# Reading a minibinder's interface with an HD domain-containing protein

The target was an HD domain-containing protein with this sequence: MNNEKNISRFEAELAKIQRPGMDKLMEYIKKSDFYTAPASTKYHLSTPGGLLQHSLNVLDALRGLLLWNQNESRWEYLAAGKVVDTIPDESVTIMALLHDICKTYFYGTSTRNVKNEQTGRWEKMPFYTVNDRMPLGHGPKSAMIIKQYTSLTNQEMYAIWHHMGFNGDRDNDAAVGQSIEQYPAVLALQTADMMASRFMESEQENRELFTDHPAPDTAGEWADAPVTGEPDFQEAPSLMEGA

The starting minibinder had this sequence: MSFADMSKEELIRRVKEAQEKMPESVRPSGSYDEAQIRSMSKRELVRAYFKQIFLMRLDYFLKYAR

Co-folded model of the target and the binder:
Amino acid sequence: MNNEKNISRFEAELAKIQRPGMDKLMEYIKKSDFYTAPASTKYHLSTPGGLLQHSLNVLDALRGLLLWNQNESRWEYLAAGKVVDTIPDESVTIMALLHDICKTYFYGTSTRNVKNEQTGRWEKMPFYTVNDRMPLGHGPKSAMIIKQYTSLTNQEMYAIWHHMGFNGDRDNDAAVGQSIEQYPAVLALQTADMMASRFMESEQENRELFTDHPAPDTAGEWADAPVTGEPDFQEAPSLMEGA
Amino acid sequence: MSFADMSKEELIRRVKEAQEKMPESVRPSGSYDEAQIRSMSKRELVRAYFKQIFLMRLDYFLKYAR
Repeated sequence: MNNEKNISRFEAELAKIQRPGMDKLMEYIKKSDFYTAPASTKYHLSTPGGLLQHSLNVLDALRGLLLWNQNESRWEYLAAGKVVDTIPDESVTIMALLHDICKTYFYGTSTRNVKNEQTGRWEKMPFYTVNDRMPLGHGPKSAMIIKQYTSLTNQEMYAIWHHMGFNGDRDNDAAVGQSIEQYPAVLALQTADMMASRFMESEQENRELFTDHPAPDTAGEWADAPVTGEPDFQEAPSLMEGA
Repeated sequence: MSFADMSKEELIRRVKEAQEKMPESVRPSGSYDEAQIRSMSKRELVRAYFKQIFLMRLDYFLKYAR
């Protein structure tokens, strides 16, 4: 993970967006801990800069699900050789890079004493804590933070709002399903987020858990970390049967 | 077993199984021939698999959007 390269890329991607209020949103991000926060406390990318890396991974994954139309300057869904829907480039960028902005000012750090198994000595080790000052849920919180500074289209808002996807709760799953029916982008962002967290970041997280050891020289092949040992994605489609 | 621990051969098997299960309406967009699959890296196979899952889920919702 190269955080300076990631910051440069993140800012370059958002600079292409001409939406009023983006400059104020960028001021918020730069003043916040967005560039240093983890993606999670103990799962994927639970290290400094993990949130930024996750956001970029989701952008790469989301672009990978879509096809770029150069003449129209837009992303397209292709099924059976036909365009079934489209997404503007700035919408893809906003949805992916900002979907987890809810994690700004969300994590704290603390220390605990851990016995080093190699030396027998007790060492102070950092760990992340959670302090949720806006307990709205991740999706709604992200949408609300963004809308304080700039506009969101309905497509963007629904995708960000529901990016955590189906969870087995009847009311949540009905809302998610109805949102997907209106905007396939809701499904696309959920899928990209799942690919990022379950593939791309699991491999990155494994390498970072061994920071006292050299990372394996497979980093180039696995630049986007694969998903950990969850059941395969046939179970994820089962929500479509129940929704 | 995580996808990070899967061999290339296991990923190939999953891609082939997914495209056999795909509805005909999306199968041409999410299917790969043997030469394509053989040329893919593990990362490319994972991306192919996620695209197949996405297309199957998209097909489900397109049917109900009508």

Every structure and effect on binding described here is a computed prediction, presumably a reasonable guess but never measured.

## Helix 3 and the N-terminal loop

The first step made the mutation Arg47Gln in the binder's third helix, and the variant was predicted to bind tighter than the starting design. Arginine had rested against the target's Met195. Glutamine kept that contact and also reached target Gly64, forming a hydrogen bond to its backbone. The shorter, neutral side chain may have let the helix settle more snugly: binder Val46 now met target Met195, binder Phe50 met target Thr191, and binder Phe3 gained a backbone hydrogen bond with target Arg198. This variant became the current lead.

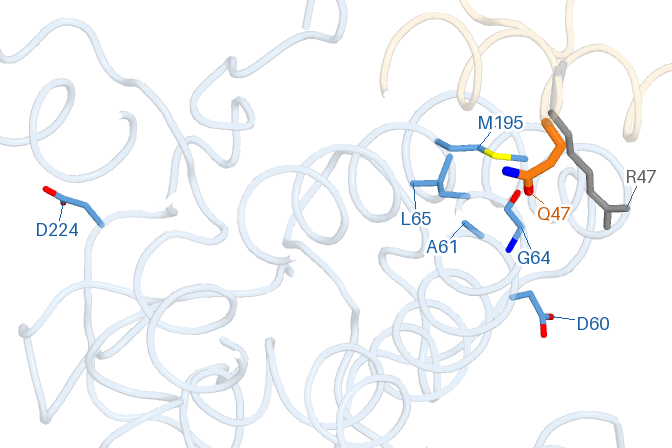
Arg47Gln beside target Gly64, Leu65 and Met195, with the old side chain in gray, the new one in orange and target residues in blue. The close-ups each come from a single predicted structure, whose polar contacts are dashed; some don't hold up in repeat predictions, and the text doesn't count them.

Next came Val46Phe, one position earlier, and predicted affinity decreased relative to the current lead. The ring touched the same target residues as valine, Met195 and Phe199, so the extra bulk found no new partner. Instead the binder moved. Its Gln47 came away from target Gly64, its Phe3 lost the backbone bond, and its Phe54 replaced Phe50 against target Thr191. A compact side chain probably fits here better, and valine stayed.

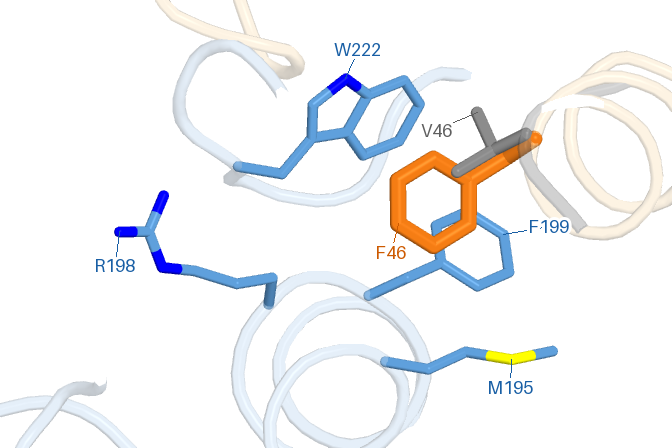
Val46Phe near target Met195 and Phe199, with the old binder laid onto the new pose.

With Ser2Thr, in the N-terminal loop, the binder's modelled hold on the target was essentially unchanged. Both small hydroxyl side chains only grazed target Arg198 and Ser202. The backbone bond from binder Phe3 disappeared again, this time at no evident cost, which suggests that it mattered little. The current lead kept serine.

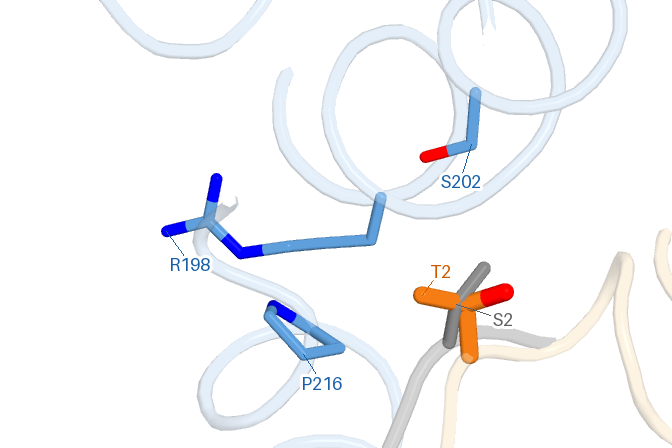
Ser2Thr near target Arg198 and Ser202, with the old binder laid onto the new pose.

## Along the face of helix 3

The complex between the target and the Arg57Tyr variant was predicted to be less tight than that of the current lead. Arginine had lain against target Leu187, and tyrosine kept that contact while adding target Phe233 and Leu239. The binder moved and its Phe3 backbone bond broke, but the previous step had tolerated that loss, so the contacts do not readily explain the result. Arginine was retained.

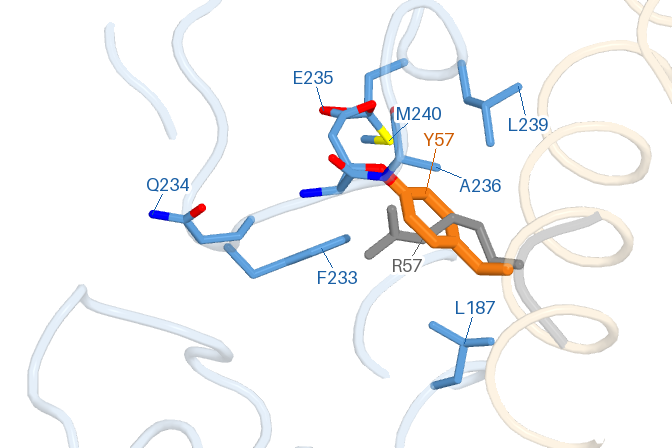
Arg57Tyr with target Leu187, Phe233 and Leu239.

What Phe61Thr produced was far weaker predicted binding. One helical turn beyond Arg57, the binder's phenylalanine had nestled against target Phe166, Gly177 and Ile180. With threonine, the binder could not be placed reliably on the target. A small, polar side chain presumably cannot cover this hydrophobic patch, and threonine also tends to sit poorly in helices. The mutation was dropped.

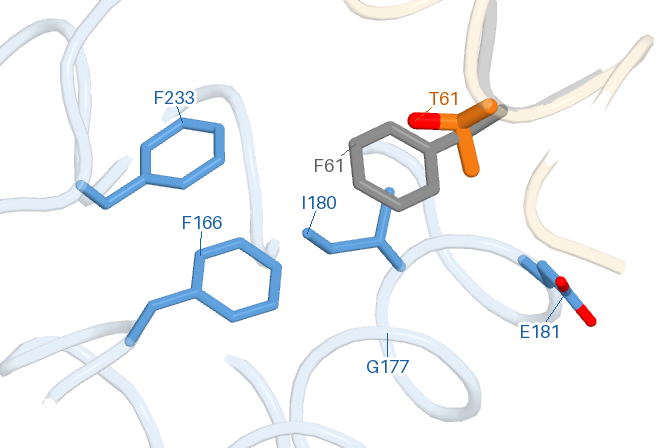
Phe61Thr near target Phe166, Gly177 and Ile180, with the variant laid onto the earlier design's pose.

Set against the current lead, the Lys51Trp variant was predicted to bind far more weakly. Lysine, midway along helix 3, had only brushed target Gly64, Leu65 and Leu67, yet tryptophan left no trustworthy model of the complex. Such light contacts hardly account for so large a loss. Perhaps a flexible, charged chain can bend toward solvent where a rigid indole finds no room. Lysine remained.

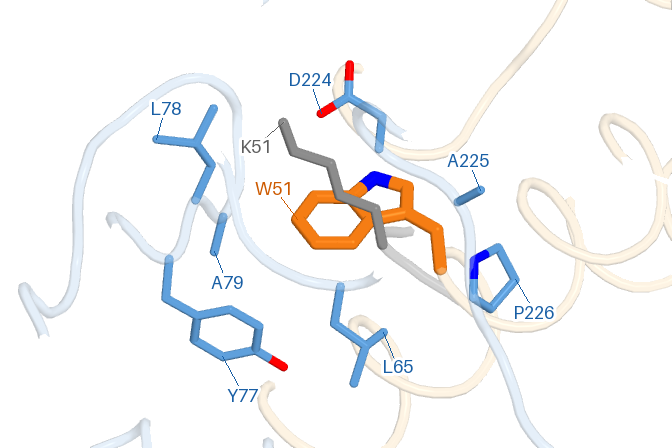
Lys51Trp with target Leu65, Tyr77 and Leu78.

The following step put Leu58Val on the binder, and computed affinity fell steeply relative to the current lead. Leucine had made a hydrophobic contact with target Pro184, while the valine variant's position on the target was uncertain. Valine is also nonpolar, but it is shorter and branches next to the backbone. Lost reach, a less stable helix or both could be responsible, and leucine was kept.

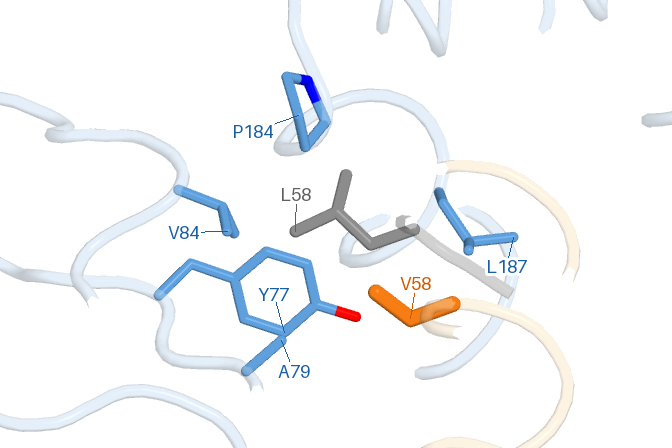
Leu58Val among target Tyr77, Val84 and Pro184.

## The loop facing target residues 78 to 81

With Ser29Tyr, the binder's predicted hold on the target tightened. This loop serine had scarcely reached target Leu78 and Gly81. Tyrosine lay against target Leu78 and Ala79 and formed a hydrogen bond to the backbone of Gly81. It likely suits the site because it offers both a broad ring for nonpolar neighbours and a polar tip. As the binder adjusted, its Ser25 met target Ala80 and its Phe3 lost the backbone bond. The mutation joined Arg47Gln in the current lead.

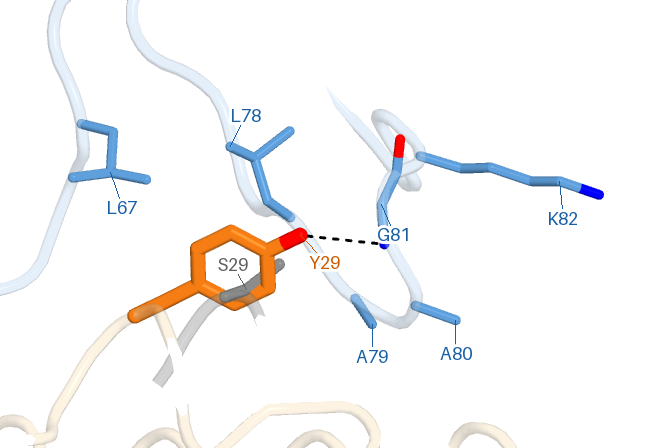
Ser29Tyr beside target Leu78, Ala79 and Gly81.

## Around helix 3 and the N-terminus

The complex with Gln47Arg, which restored the binder's starting residue, was modelled as less tight than that of the current lead. Glutamine had touched target Gly64 and Met195, whereas arginine kept only Met195, and binder Val46 lost its own contact with that methionine. This mirrored the first step: glutamine was favored with either serine or tyrosine at binder position 29, so it stayed.

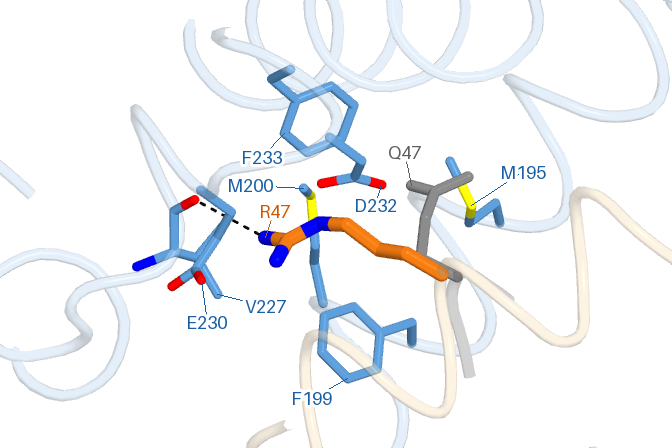
Gln47Arg near target Met195, Phe199 and Met200.

What Tyr49Leu produced, in helix 3, was practically unaltered predicted binding. Neither the ring nor the leucine made a consistent contact with the target in this comparison, so there was apparently little to lose or gain. Tyrosine was left in place.

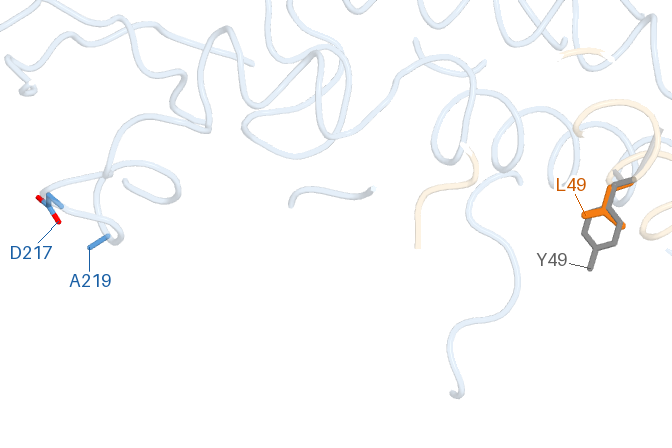
Tyr49Leu with target Asp217 and Ala219.

Compared with the current lead, the Asp5Tyr variant was expected to bind about the same. It exchanged a negative charge in the binder's N-terminal loop for an aromatic ring, but neither residue engaged the target steadily. Unlike the tyrosine at binder position 29, this one seemed to have no surface to settle on, and it was not adopted.

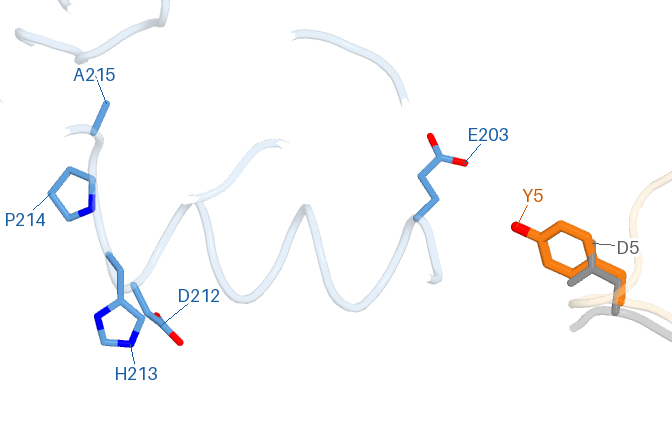
Asp5Tyr with target Glu203, His213 and Pro214.

Ile53Leu went onto helix 3 next, and predicted affinity roughly matched that of the current lead. Isoleucine had lacked a regular partner, while leucine, the same size but differently branched, reached target Phe233. That residue sits in a loop near the target's C-terminus, where an extra hydrophobic touch may be worth little. The current lead kept isoleucine.

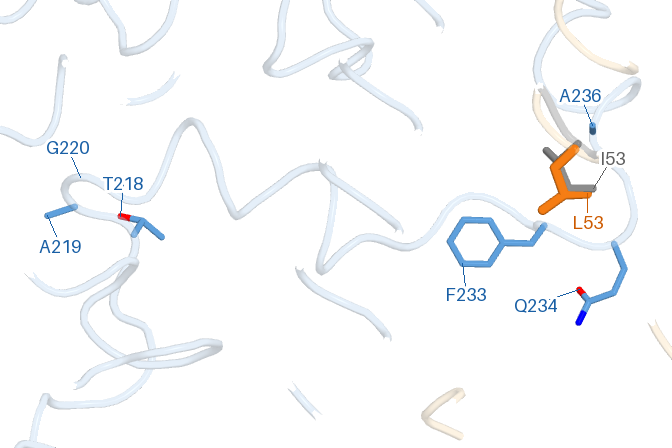
Ile53Leu near target Phe233, Gln234 and Ala236.

## The two ends of the binder

With Ala65His, at the tip of helix 3, the binder's computed hold stayed much as it was. Alanine had only skimmed target Glu181, and histidine both leaned against it and formed a hydrogen bond to it. At a probably exposed site, such a bond may do little more than replace bonds to water. The mutation was not carried forward.

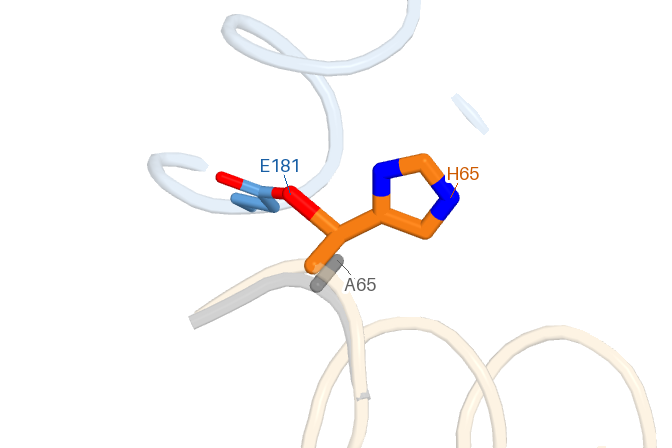
Ala65His beside target Glu181.

The complex between the target and the Asp5Leu variant was predicted to be about as tight as that of the current lead. Like aspartate and tyrosine before it, leucine found no lasting target contact from this loop. Charged, aromatic and aliphatic residues had fared alike, suggesting a position outside the working interface. Aspartate remained.

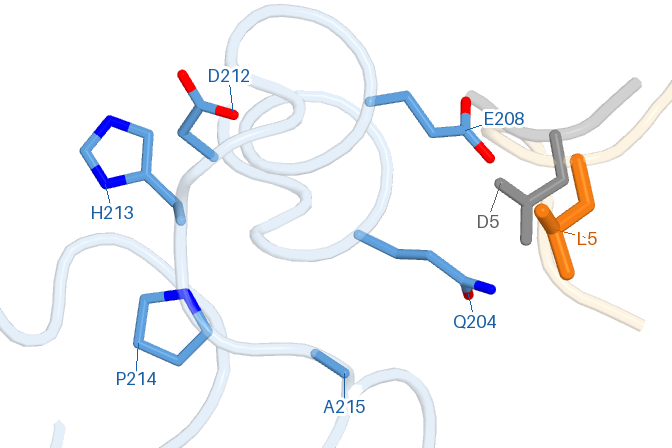
Asp5Leu with target Gln204, His213 and Pro214.

What Tyr64Arg produced was tighter predicted binding. Near the end of helix 3, tyrosine had made no stable contact with the target. Arginine formed a salt bridge with target Glu181 as the binder repositioned. Its long reach and positive charge plausibly explain why it helped where the mostly neutral histidine at binder position 65 had not. Tyr64Arg was added to the current lead.

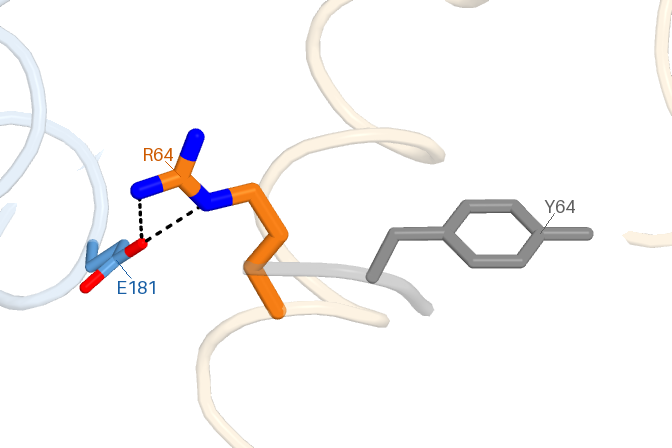
Tyr64Arg beside target Glu181.

Against this updated lead, the Leu62Lys variant was predicted to bind more weakly. Leucine, also in helix 3, had rested on target Val84. Lysine kept that contact, reached target Ala79 and hydrogen-bonded to the backbone of target Glu181. Binder Phe54, Asp59 and Phe61 also gained contacts, with target Leu66, Ala80 and Glu181 respectively.

The rearrangement had costs, however. Binder Ser25 lost a backbone hydrogen bond with target Ala80, binder Tyr29 left target Ala79, and binder Ala4 left target Ser202. Disturbing these loops and placing a charge against nonpolar residues may have outweighed the gains, and leucine stayed.

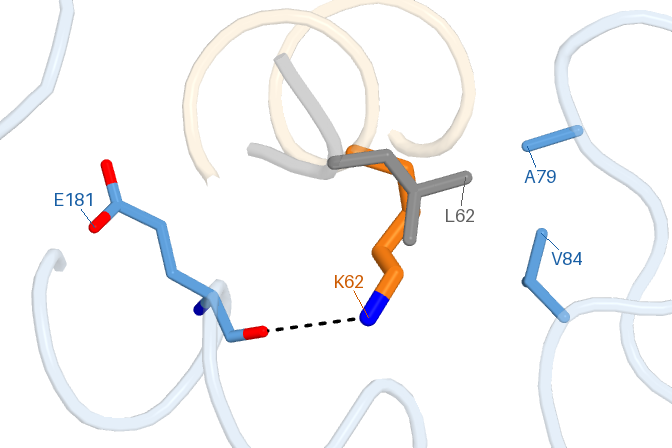
Leu62Lys among target Ala79, Val84 and Glu181.

## The interface as a whole

The best design combined Arg47Gln, Ser29Tyr and Tyr64Arg, and was predicted to bind far better than the start.

Its sequence was: MSFADMSKEELIRRVKEAQEKMPESVRPYGSYDEAQIRSMSKRELVQAYFKQIFLMRLDYFLKRAR

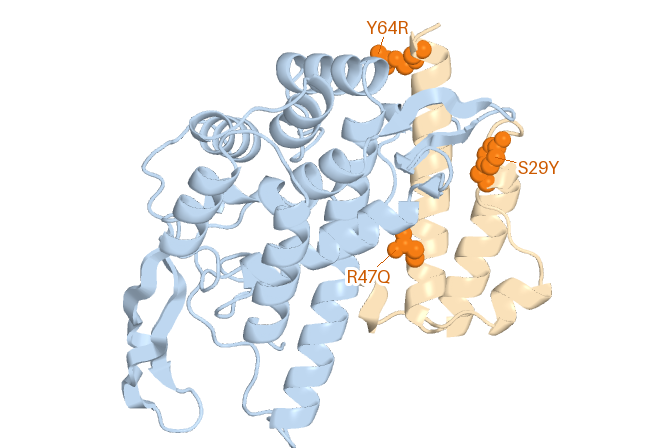
The whole final complex, with the target in pale blue, the binder in pale orange and the side chains that differ from the start as orange spheres.

The predictions favored an interface built on the hydrophobic face of helix 3. Binder Phe61 covered target Phe166, Gly177 and Ile180, and binder Leu58 met target Tyr77 and Pro184; a smaller replacement at either was very costly. Binder Phe50 lay against target Met194 and Met195, and binder Phe54 against target Leu65, Tyr77 and Leu187, although neither ring was mutated.

Around that face, the predictions favored glutamine over arginine at binder position 47, a tyrosine at 29 to engage target residues 78 to 81, and an arginine at 64 to pair with target Glu181. The changes tried at binder positions 2, 5, 49, 53 and 65 made little difference, even when they added a contact. What the predictions argued against was a bulky aromatic at 46, 51 or 57, a short, beta-branched residue at 58 or 61, and lysine in place of the nonpolar leucine at 62.